# Reading a minibinder's interface with an ADF-H domain

The starting design is a 71-residue minibinder that lays two helices against its target, an ADF-H domain-containing protein.

Binder: SLLRYIANKLFDKLILSIAPEFQKILAKLVEIFGLSREETFEIQNSFFSYIEKEIEKAKKIVDKKVDEIEQ

Target: MASGVAVDDVCGKEFTVLVRSTPRKYRAIIFKLSDDLSSVCVEKTLPSSNITKCTAQEDWKKFVSELPQNDCRFAVYDFEYQTSEGVSKNRIIFVLWSPESAKIKSKMLYSSSREALVQKLNGVQKEIQATDQDEIEFHNVYQQVVASATHK

Structure prediction before any mutation:
């Protein structure tokens, strides 16, 4: 992997905390490009539902509310879903948030840096991209997660 | 307006397709010629700044057309 944008070591370290914590400490990690655009770093983490006491949909709405309307972000999210048999499961998803009103250069830098970041995040199970509120809406993402699970 | 929404969606598709394709080529240049990370960033930054300017110009032309149609 060869990118002009580096990946800060904290990104992988915080992802390991998300994946290994029992019970889960983080619901999500949000990453951003540094101010000089030279690296991907951790912006913030969001607490797990065992801390928030929120439903899956409520936690997702909180996550979406943290995404800026005029700039891009990467995120990983511990996504809850149910199988056709009603069994609750989780899937670690990677999100590229690339809203239409973000600067074109930002959209390009995030899109071109995506692979570099994902390579540092061992355990991502599904990658999604969203450009507006409809695409990031809970039920649309839920359908994508369920669809990928049934192909296995 | 609906036409402006459609135009913006089409430009976003273009933007999101160009960046990964350029990255694939850039990665090969790094491998073949042994570019440093600083050299790689310079090429990437220069290209994306150039493409941003060209897409902004194209968007202005389309915006004028949308304005003409919606009058």

Binder helix 1 sets Ile15 and Ala19 against the target helix bearing Ile104, Met108 and Leu109, while helix 2 adds Phe48, Ile51 and Ile55. Polar contacts surround this hydrophobic center, and both binder helices reach the target's N-terminal loop. All structures and changes in binding here come from computation, not experiment.

Each variant builds on the baseline, the best design so far. Mutations always belong to the binder.

## Ala19Asn

Q: Any binding penalty from Ala19Asn?

A: Yes, a predicted penalty. Asparagine keeps alanine's contact with target Met108 and hydrogen-bonds to its backbone, but binder Lys9 loses target Thr131 and Asp132. The larger side chain may displace helix 1.

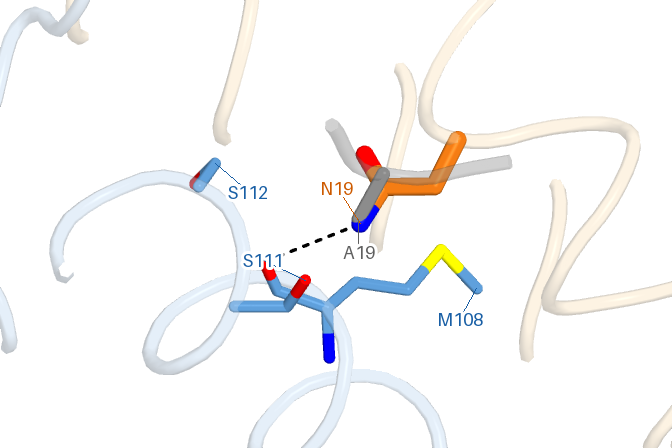
Ala19Asn beside target Met108, Ser111 and Ser112, with the old side chain gray, the new orange and target residues blue. Each close-up shows one of several predicted models, with close polar atoms joined by dashes; a bond that most other predictions lack is treated as absent in the text.

## Phe48Trp, Lys59Ile

Q: Would Phe48Trp with Lys59Ile be a step backward?

A: Yes, predicted binding worsens sharply. Tryptophan retains target Met108 and Leu109 but loses Ser112, as does binder Gln44. Position 59 only grazes the target either way, making the bulkier ring the likelier cause.

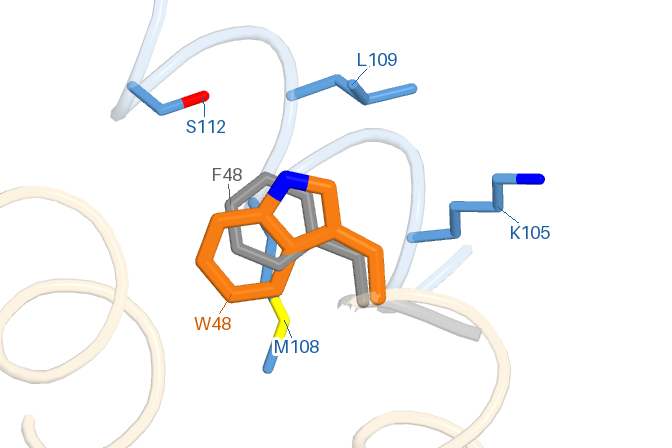
Phe48Trp with target Met108, Leu109 and Ser112.

## Lys9Glu, Phe48Ile

Q: Do Lys9Glu and Phe48Ile strengthen binding?

A: No, computed binding gets much weaker. Reversing the charge at position 9 turns salt bridges with target Glu100 and Asp132 into probable repulsion. Ile48 meanwhile exchanges target Ser112 for Lys105.

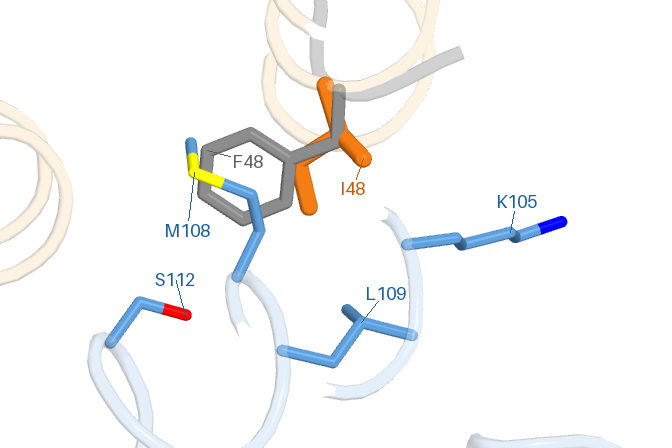
Phe48Ile with target Lys105, Met108, Leu109 and Ser112.

## Ile15Val, Val30Lys, Phe41Leu, Glu52Lys

Q: Would this variant bind less well than the baseline?

A: Yes, less well, by prediction. Val15 preserves isoleucine's contacts, but Lys30 loosens from target Ala2, Leu41 loses target Leu37, and Lys52 lacks glutamate's hydrogen bond to the target's Lys105 backbone. Any of these might contribute.

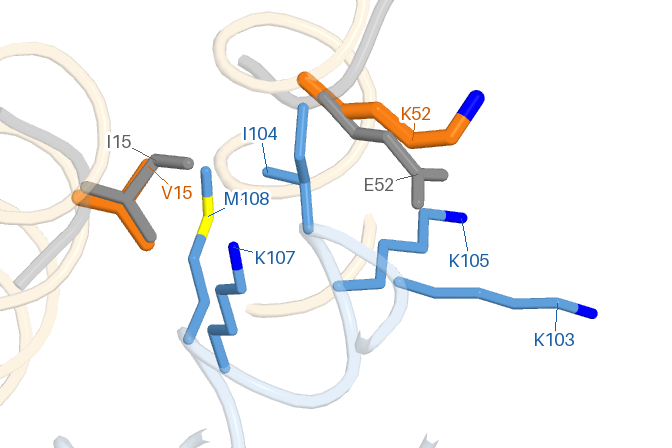
Glu52Lys and Ile15Val with target Ile104, Lys105 and Lys107.

## Lys9Tyr, Pro20Gly, Arg37Leu, Phe48Val

Q: Do these mutations strengthen or weaken the complex?

A: They weaken the modelled complex. Tyr9 forfeits lysine's salt bridges, Leu37 falls short of target Ala6, and Val48 loses target Ser112. Gly20 gives up only a glancing contact.

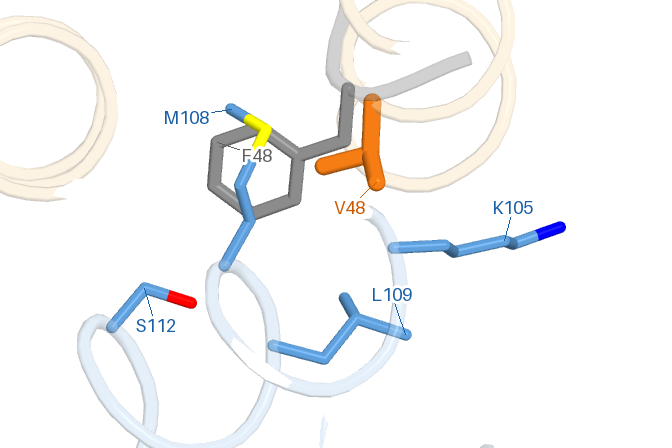
Phe48Val with target Met108, Leu109 and Ser112.

## Ala19Gly

Q: Does binding survive Ala19Gly intact?

A: Yes, and it is predicted to improve. Glycine merely brushes target Met108, where alanine rested, but binder Ile18 now meets that methionine and binder Pro20 meets target Ser111. Removing the methyl group probably lets the helices settle closer, consistent with asparagine's penalty. This becomes the baseline.

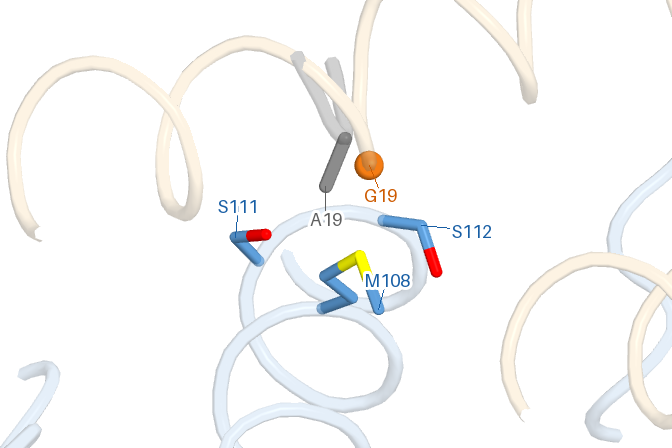
Ala19Gly with target Met108, Ser111 and Ser112.

## Phe48Tyr, Glu52Lys

Q: Any binding penalty from Phe48Tyr with Glu52Lys?

A: Yes, a large predicted one. Tyrosine adds a hydrogen bond to target Ser112, but Lys52 loses those to the backbone of target Ile104 and Lys105. A charged lysine side chain cannot accept hydrogen bonds as glutamate does, although either mutation could be costly.

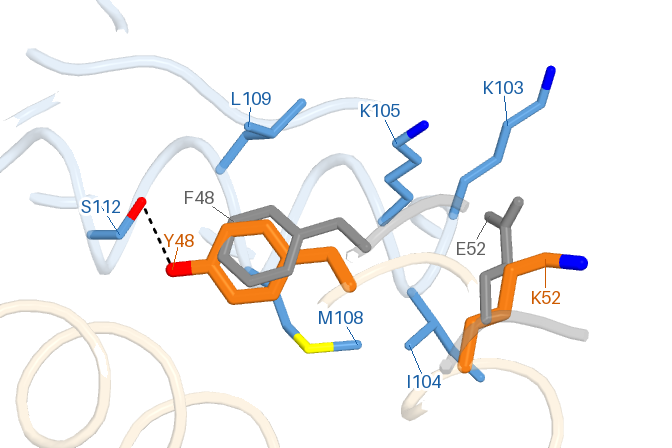
Phe48Tyr and Glu52Lys with target Ile104, Lys105 and Ser112.

## Ile15Phe, Pro20Tyr, Ile51Met, Glu52Trp

Q: Would this combination be a step backward?

A: Yes, expected binding worsens greatly. No reliable arrangement of the complex emerges, so contacts cannot explain why. The new aromatic rings may crowd positions that already touch the target helix.

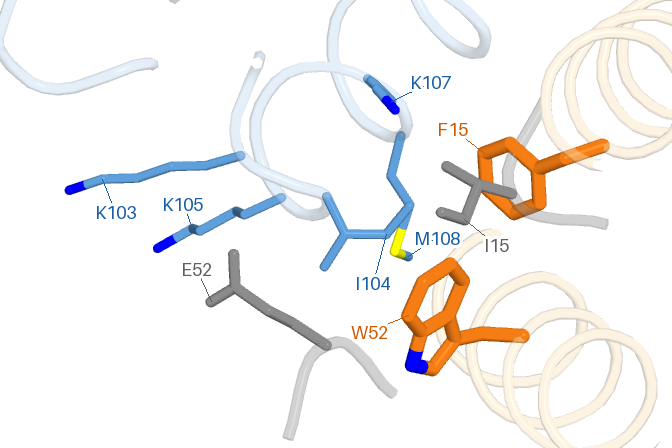
Ile15Phe and Glu52Trp with target Ile104, Lys105 and Lys107.

## Ala27Arg, Asn45Ser, Phe48Leu, Glu56Phe

Q: Do these mutations strengthen binding?

A: No, predicted binding gets far weaker. Arg27 gains a salt bridge to target Glu115, but Ser45 drops the hydrogen bond to target Lys105, and Leu48 misses target Ser112. Position 56 remains peripheral.

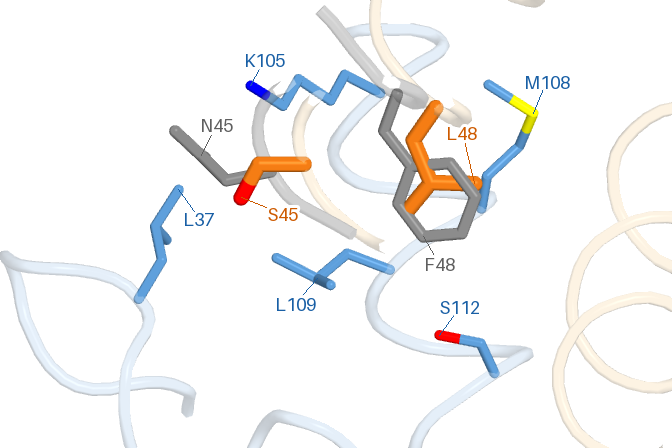
Phe48Leu and Asn45Ser with target Lys105, Leu109 and Ser112.

## Gln23Leu, Leu26Ser, Gln44His, Asn45Ala

Q: Would this variant bind less well than the baseline?

A: Yes, that is the prediction. Binder positions 23, 44 and 45 surrender hydrogen bonds to target Ala2, Ser112 and Lys105, respectively. New packing by Leu23 and a bond from His44 to the target's Ser3 backbone apparently cannot compensate. Position 26 stays off the interface.

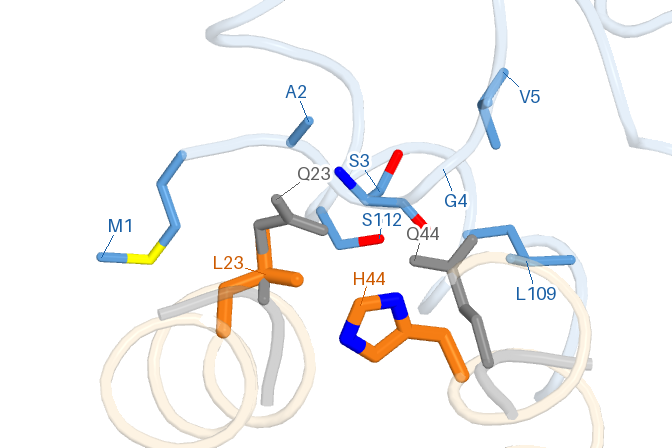
Gln23Leu and Gln44His with target Ala2, Ser3 and Ser112.

## Asn8Leu, Ile15Pro

Q: Do Asn8Leu and Ile15Pro strengthen or weaken the complex?

A: Neither, as computed. Pro15 keeps target Ile104 and Lys107 and adds Met108, perhaps offsetting proline's usual strain on a helix. Position 8 has no lasting contact before or after. The baseline stands.

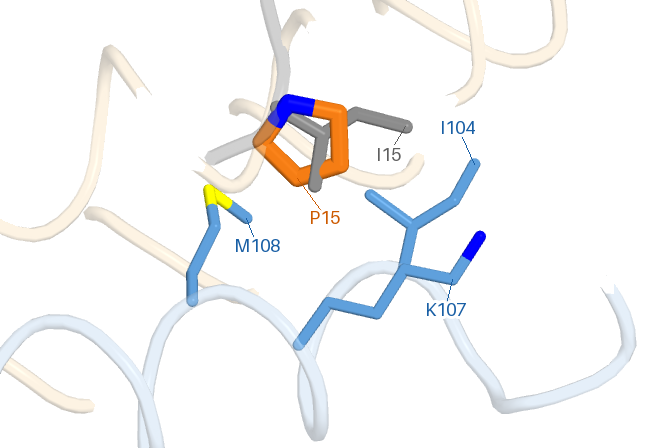
Ile15Pro with target Ile104, Lys107 and Met108.

## Leu16Phe, Ile18Val, Leu26Tyr, Ala27Val

Q: Does binding survive these mutations intact?

A: No, it is expected to weaken. Phe16 presses against target Ser98, Lys107, Gln129 and Thr131, which leucine only skims, and Val18 retains target Met108. Tyr26 and Val27 hardly engage, however, and neighboring binder Gln23 loses target Ala2 and Ser3. That loss may outweigh the added packing.

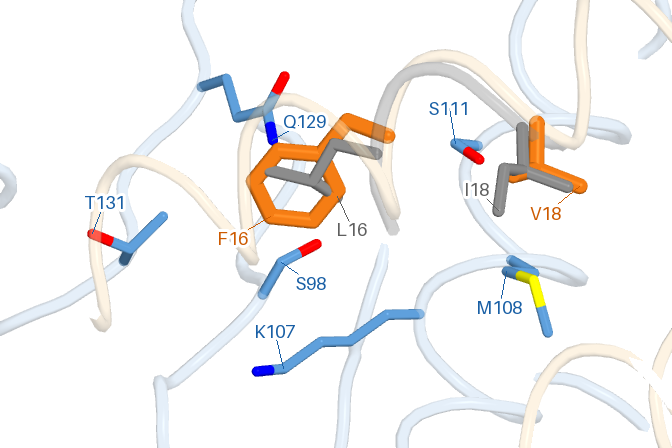
Leu16Phe and Ile18Val with target Ser98, Met108 and Gln129.

## Ser49Glu

Q: Any binding penalty from Ser49Glu?

A: None predicted, and no bonus either. A hydrogen bond to target Lys105 becomes a salt bridge, whose attraction may just repay the cost of shedding water. Serine stays.

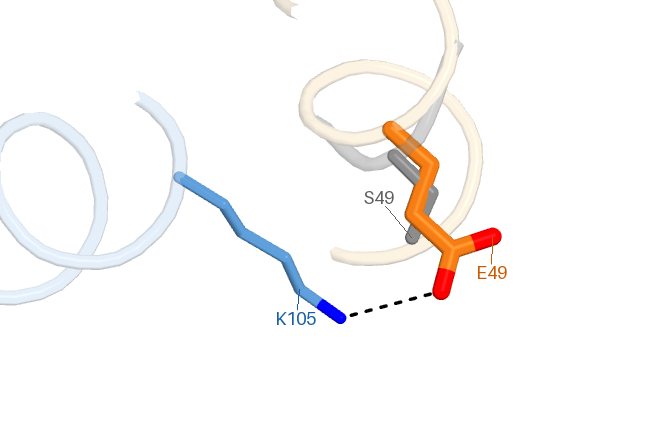
Ser49Glu with target Lys105.

## Tyr5Lys, Asp12Gln, Pro20Val, Asn45Met

Q: Would this combination be a step backward?

A: No, a predicted step forward. Asp12 pairs with target Lys107 but sits near the target's negative Glu100. Neutral Gln12 removes that conflict and hydrogen-bonds to target Ser98 and Lys107. Met45 trades a hydrogen bond for packing against target Lys105 and Leu109. Val20 still touches target Ser111, which now bonds to the binder's Leu16 backbone, while position 5 stays clear. All four mutations enter the baseline, with their individual contributions unresolved.

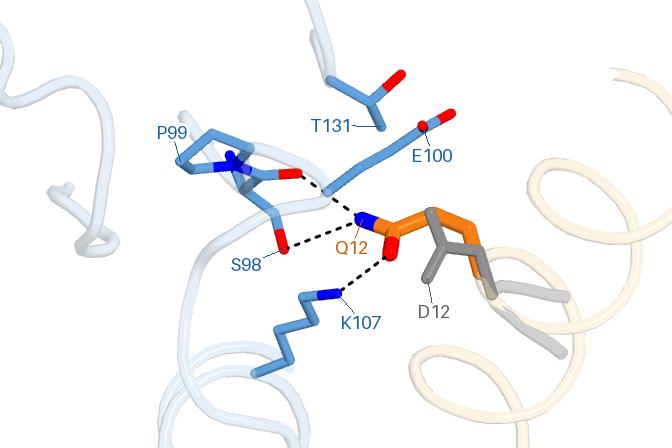
Asp12Gln with target Ser98, Glu100 and Lys107.

## Ala27Lys, Ile51Met

Q: Do Ala27Lys and Ile51Met strengthen binding?

A: No, modelled binding stays about the same. Lys27 reaches target Ala2 and forms a salt bridge with target Glu115, to no evident advantage. Met51 covers target Met108 as isoleucine does. Neither is kept.

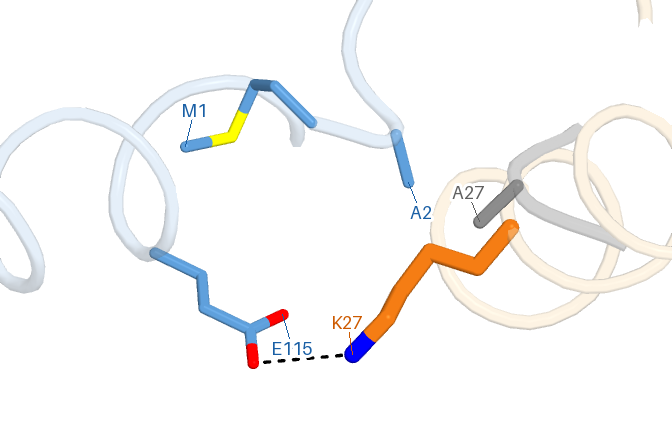
Ala27Lys with target Met1, Ala2 and Glu115.

## Gln12Asp, Glu52Tyr

Q: Would the Gln12Asp, Glu52Tyr variant bind less well than the baseline?

A: Yes, far less well in the prediction. Asp12 regains its salt bridge but loses target Ser98 and returns negative charge beside target Glu100. Tyr52 gives up target Lys105, including the backbone hydrogen bond. Both plausibly hurt.

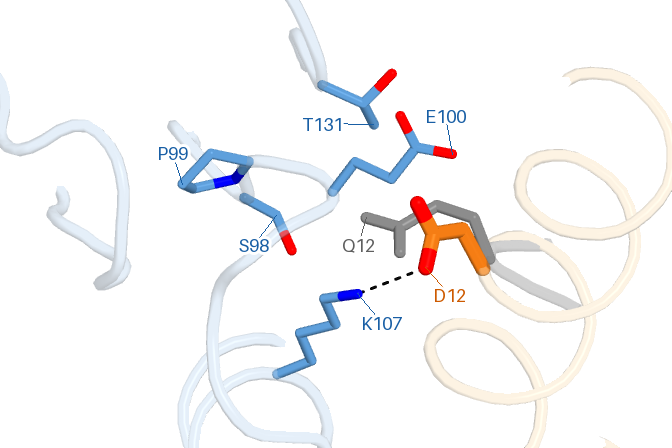
Gln12Asp with target Ser98, Glu100 and Lys107.

## Leu10Glu, Ile55Leu

Q: Do Leu10Glu and Ile55Leu strengthen or weaken the complex?

A: They strengthen it, as computed, and both join the baseline. The contacts offer no clear reason: position 10 stays off the target, Leu55 meets target Ile104 as isoleucine does, and binder Gln12 even loses some interactions. Leucine's greater preference for helices over isoleucine's might help.

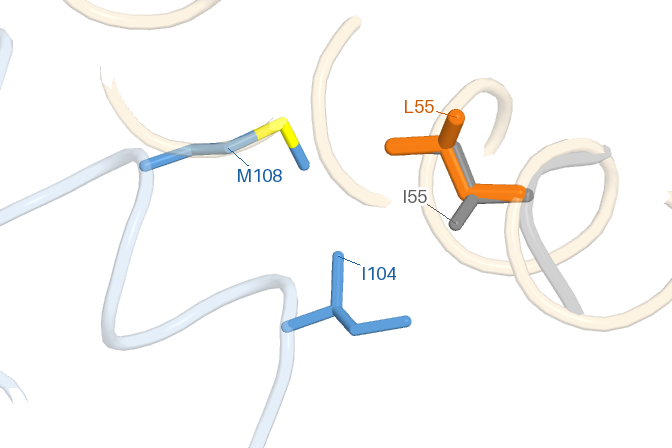
Ile55Leu with target Ile104 and Met108.

## Phe48Ile

Q: Does binding survive Phe48Ile alone intact?

A: No, predicted binding weakens. Isoleucine holds target Met108 and Leu109 and gains Lys105, but loses Ser112. Binder Leu16 and Val20 also stop packing against target Ser111. With this mutation isolated, we can infer that the flat phenyl ring fits better than a shorter, branched chain.

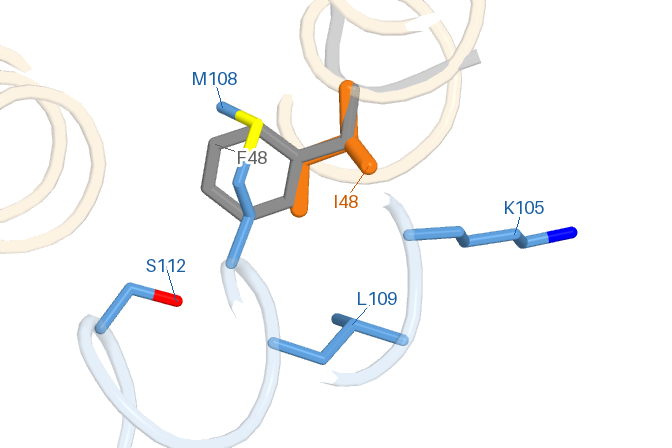
Phe48Ile with target Lys105, Met108, Leu109 and Ser112.

## Leu16Ile

Q: Any binding penalty from Leu16Ile?

A: None is expected, nor any bonus. Isoleucine adds target Gln129 and preserves the packing and hydrogen bond with target Ser111. That bond uses the binder's backbone, which may explain the tolerance. Leucine stays.

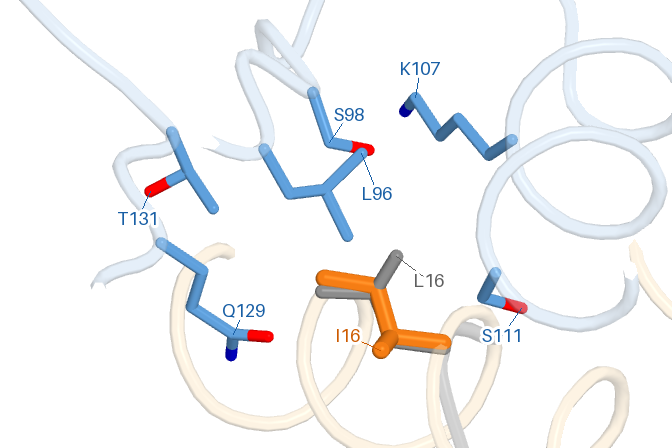
Leu16Ile with target Ser111 and Gln129.

## What this target wants

The best design carries Tyr5Lys, Leu10Glu, Asp12Gln, Ala19Gly, Pro20Val, Asn45Met and Ile55Leu. It is predicted to bind far better than the start, with a confidently modelled interface.

Final sequence: SLLRKIANKEFQKLILSIGVEFQKILAKLVEIFGLSREETFEIQMSFFSYIEKELEKAKKIVDKKVDEIEQ

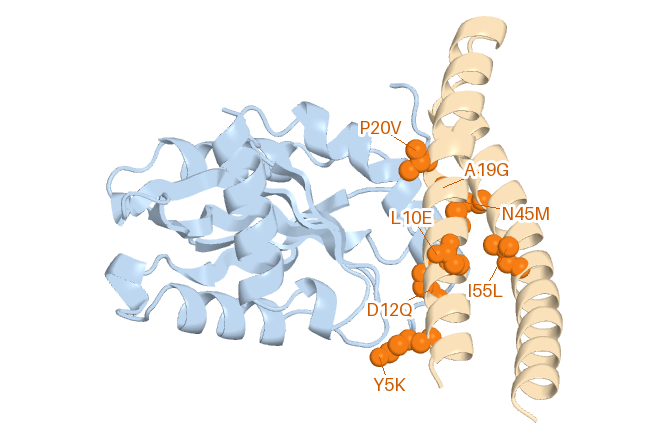
The final complex, with the target pale blue, the binder pale orange and side chains differing from the start as orange spheres.

The predictions favor a closely fitted hydrophobic center, with binder Ile15, Ile18, Met45, Phe48, Ile51 and Leu55 covering target Ile104, Met108 and Leu109. They prefer glycine at binder position 19 and phenylalanine at 48. Every variant replacing that phenylalanine fares worse, although only isoleucine is tested alone.

Around this center, they favor binder Lys9 facing the target's acidic Asp132 and Glu135, and probably neutral Gln12 beside target Glu100. They also favor keeping the hydrogen bonds of binder Gln23, Gln44 and Glu52, and the reach of binder Arg37 and Phe41 toward the target's N-terminal loop, though this evidence comes from combined mutations.

The predictions argue against bulk at binder position 19, negative charge at 9 or 12, and lysine or aromatic rings at 52. Extra salt bridges from 27 or 49 bring no evident gain, so they give priority to a snug center and the hydrogen bonds bordering it.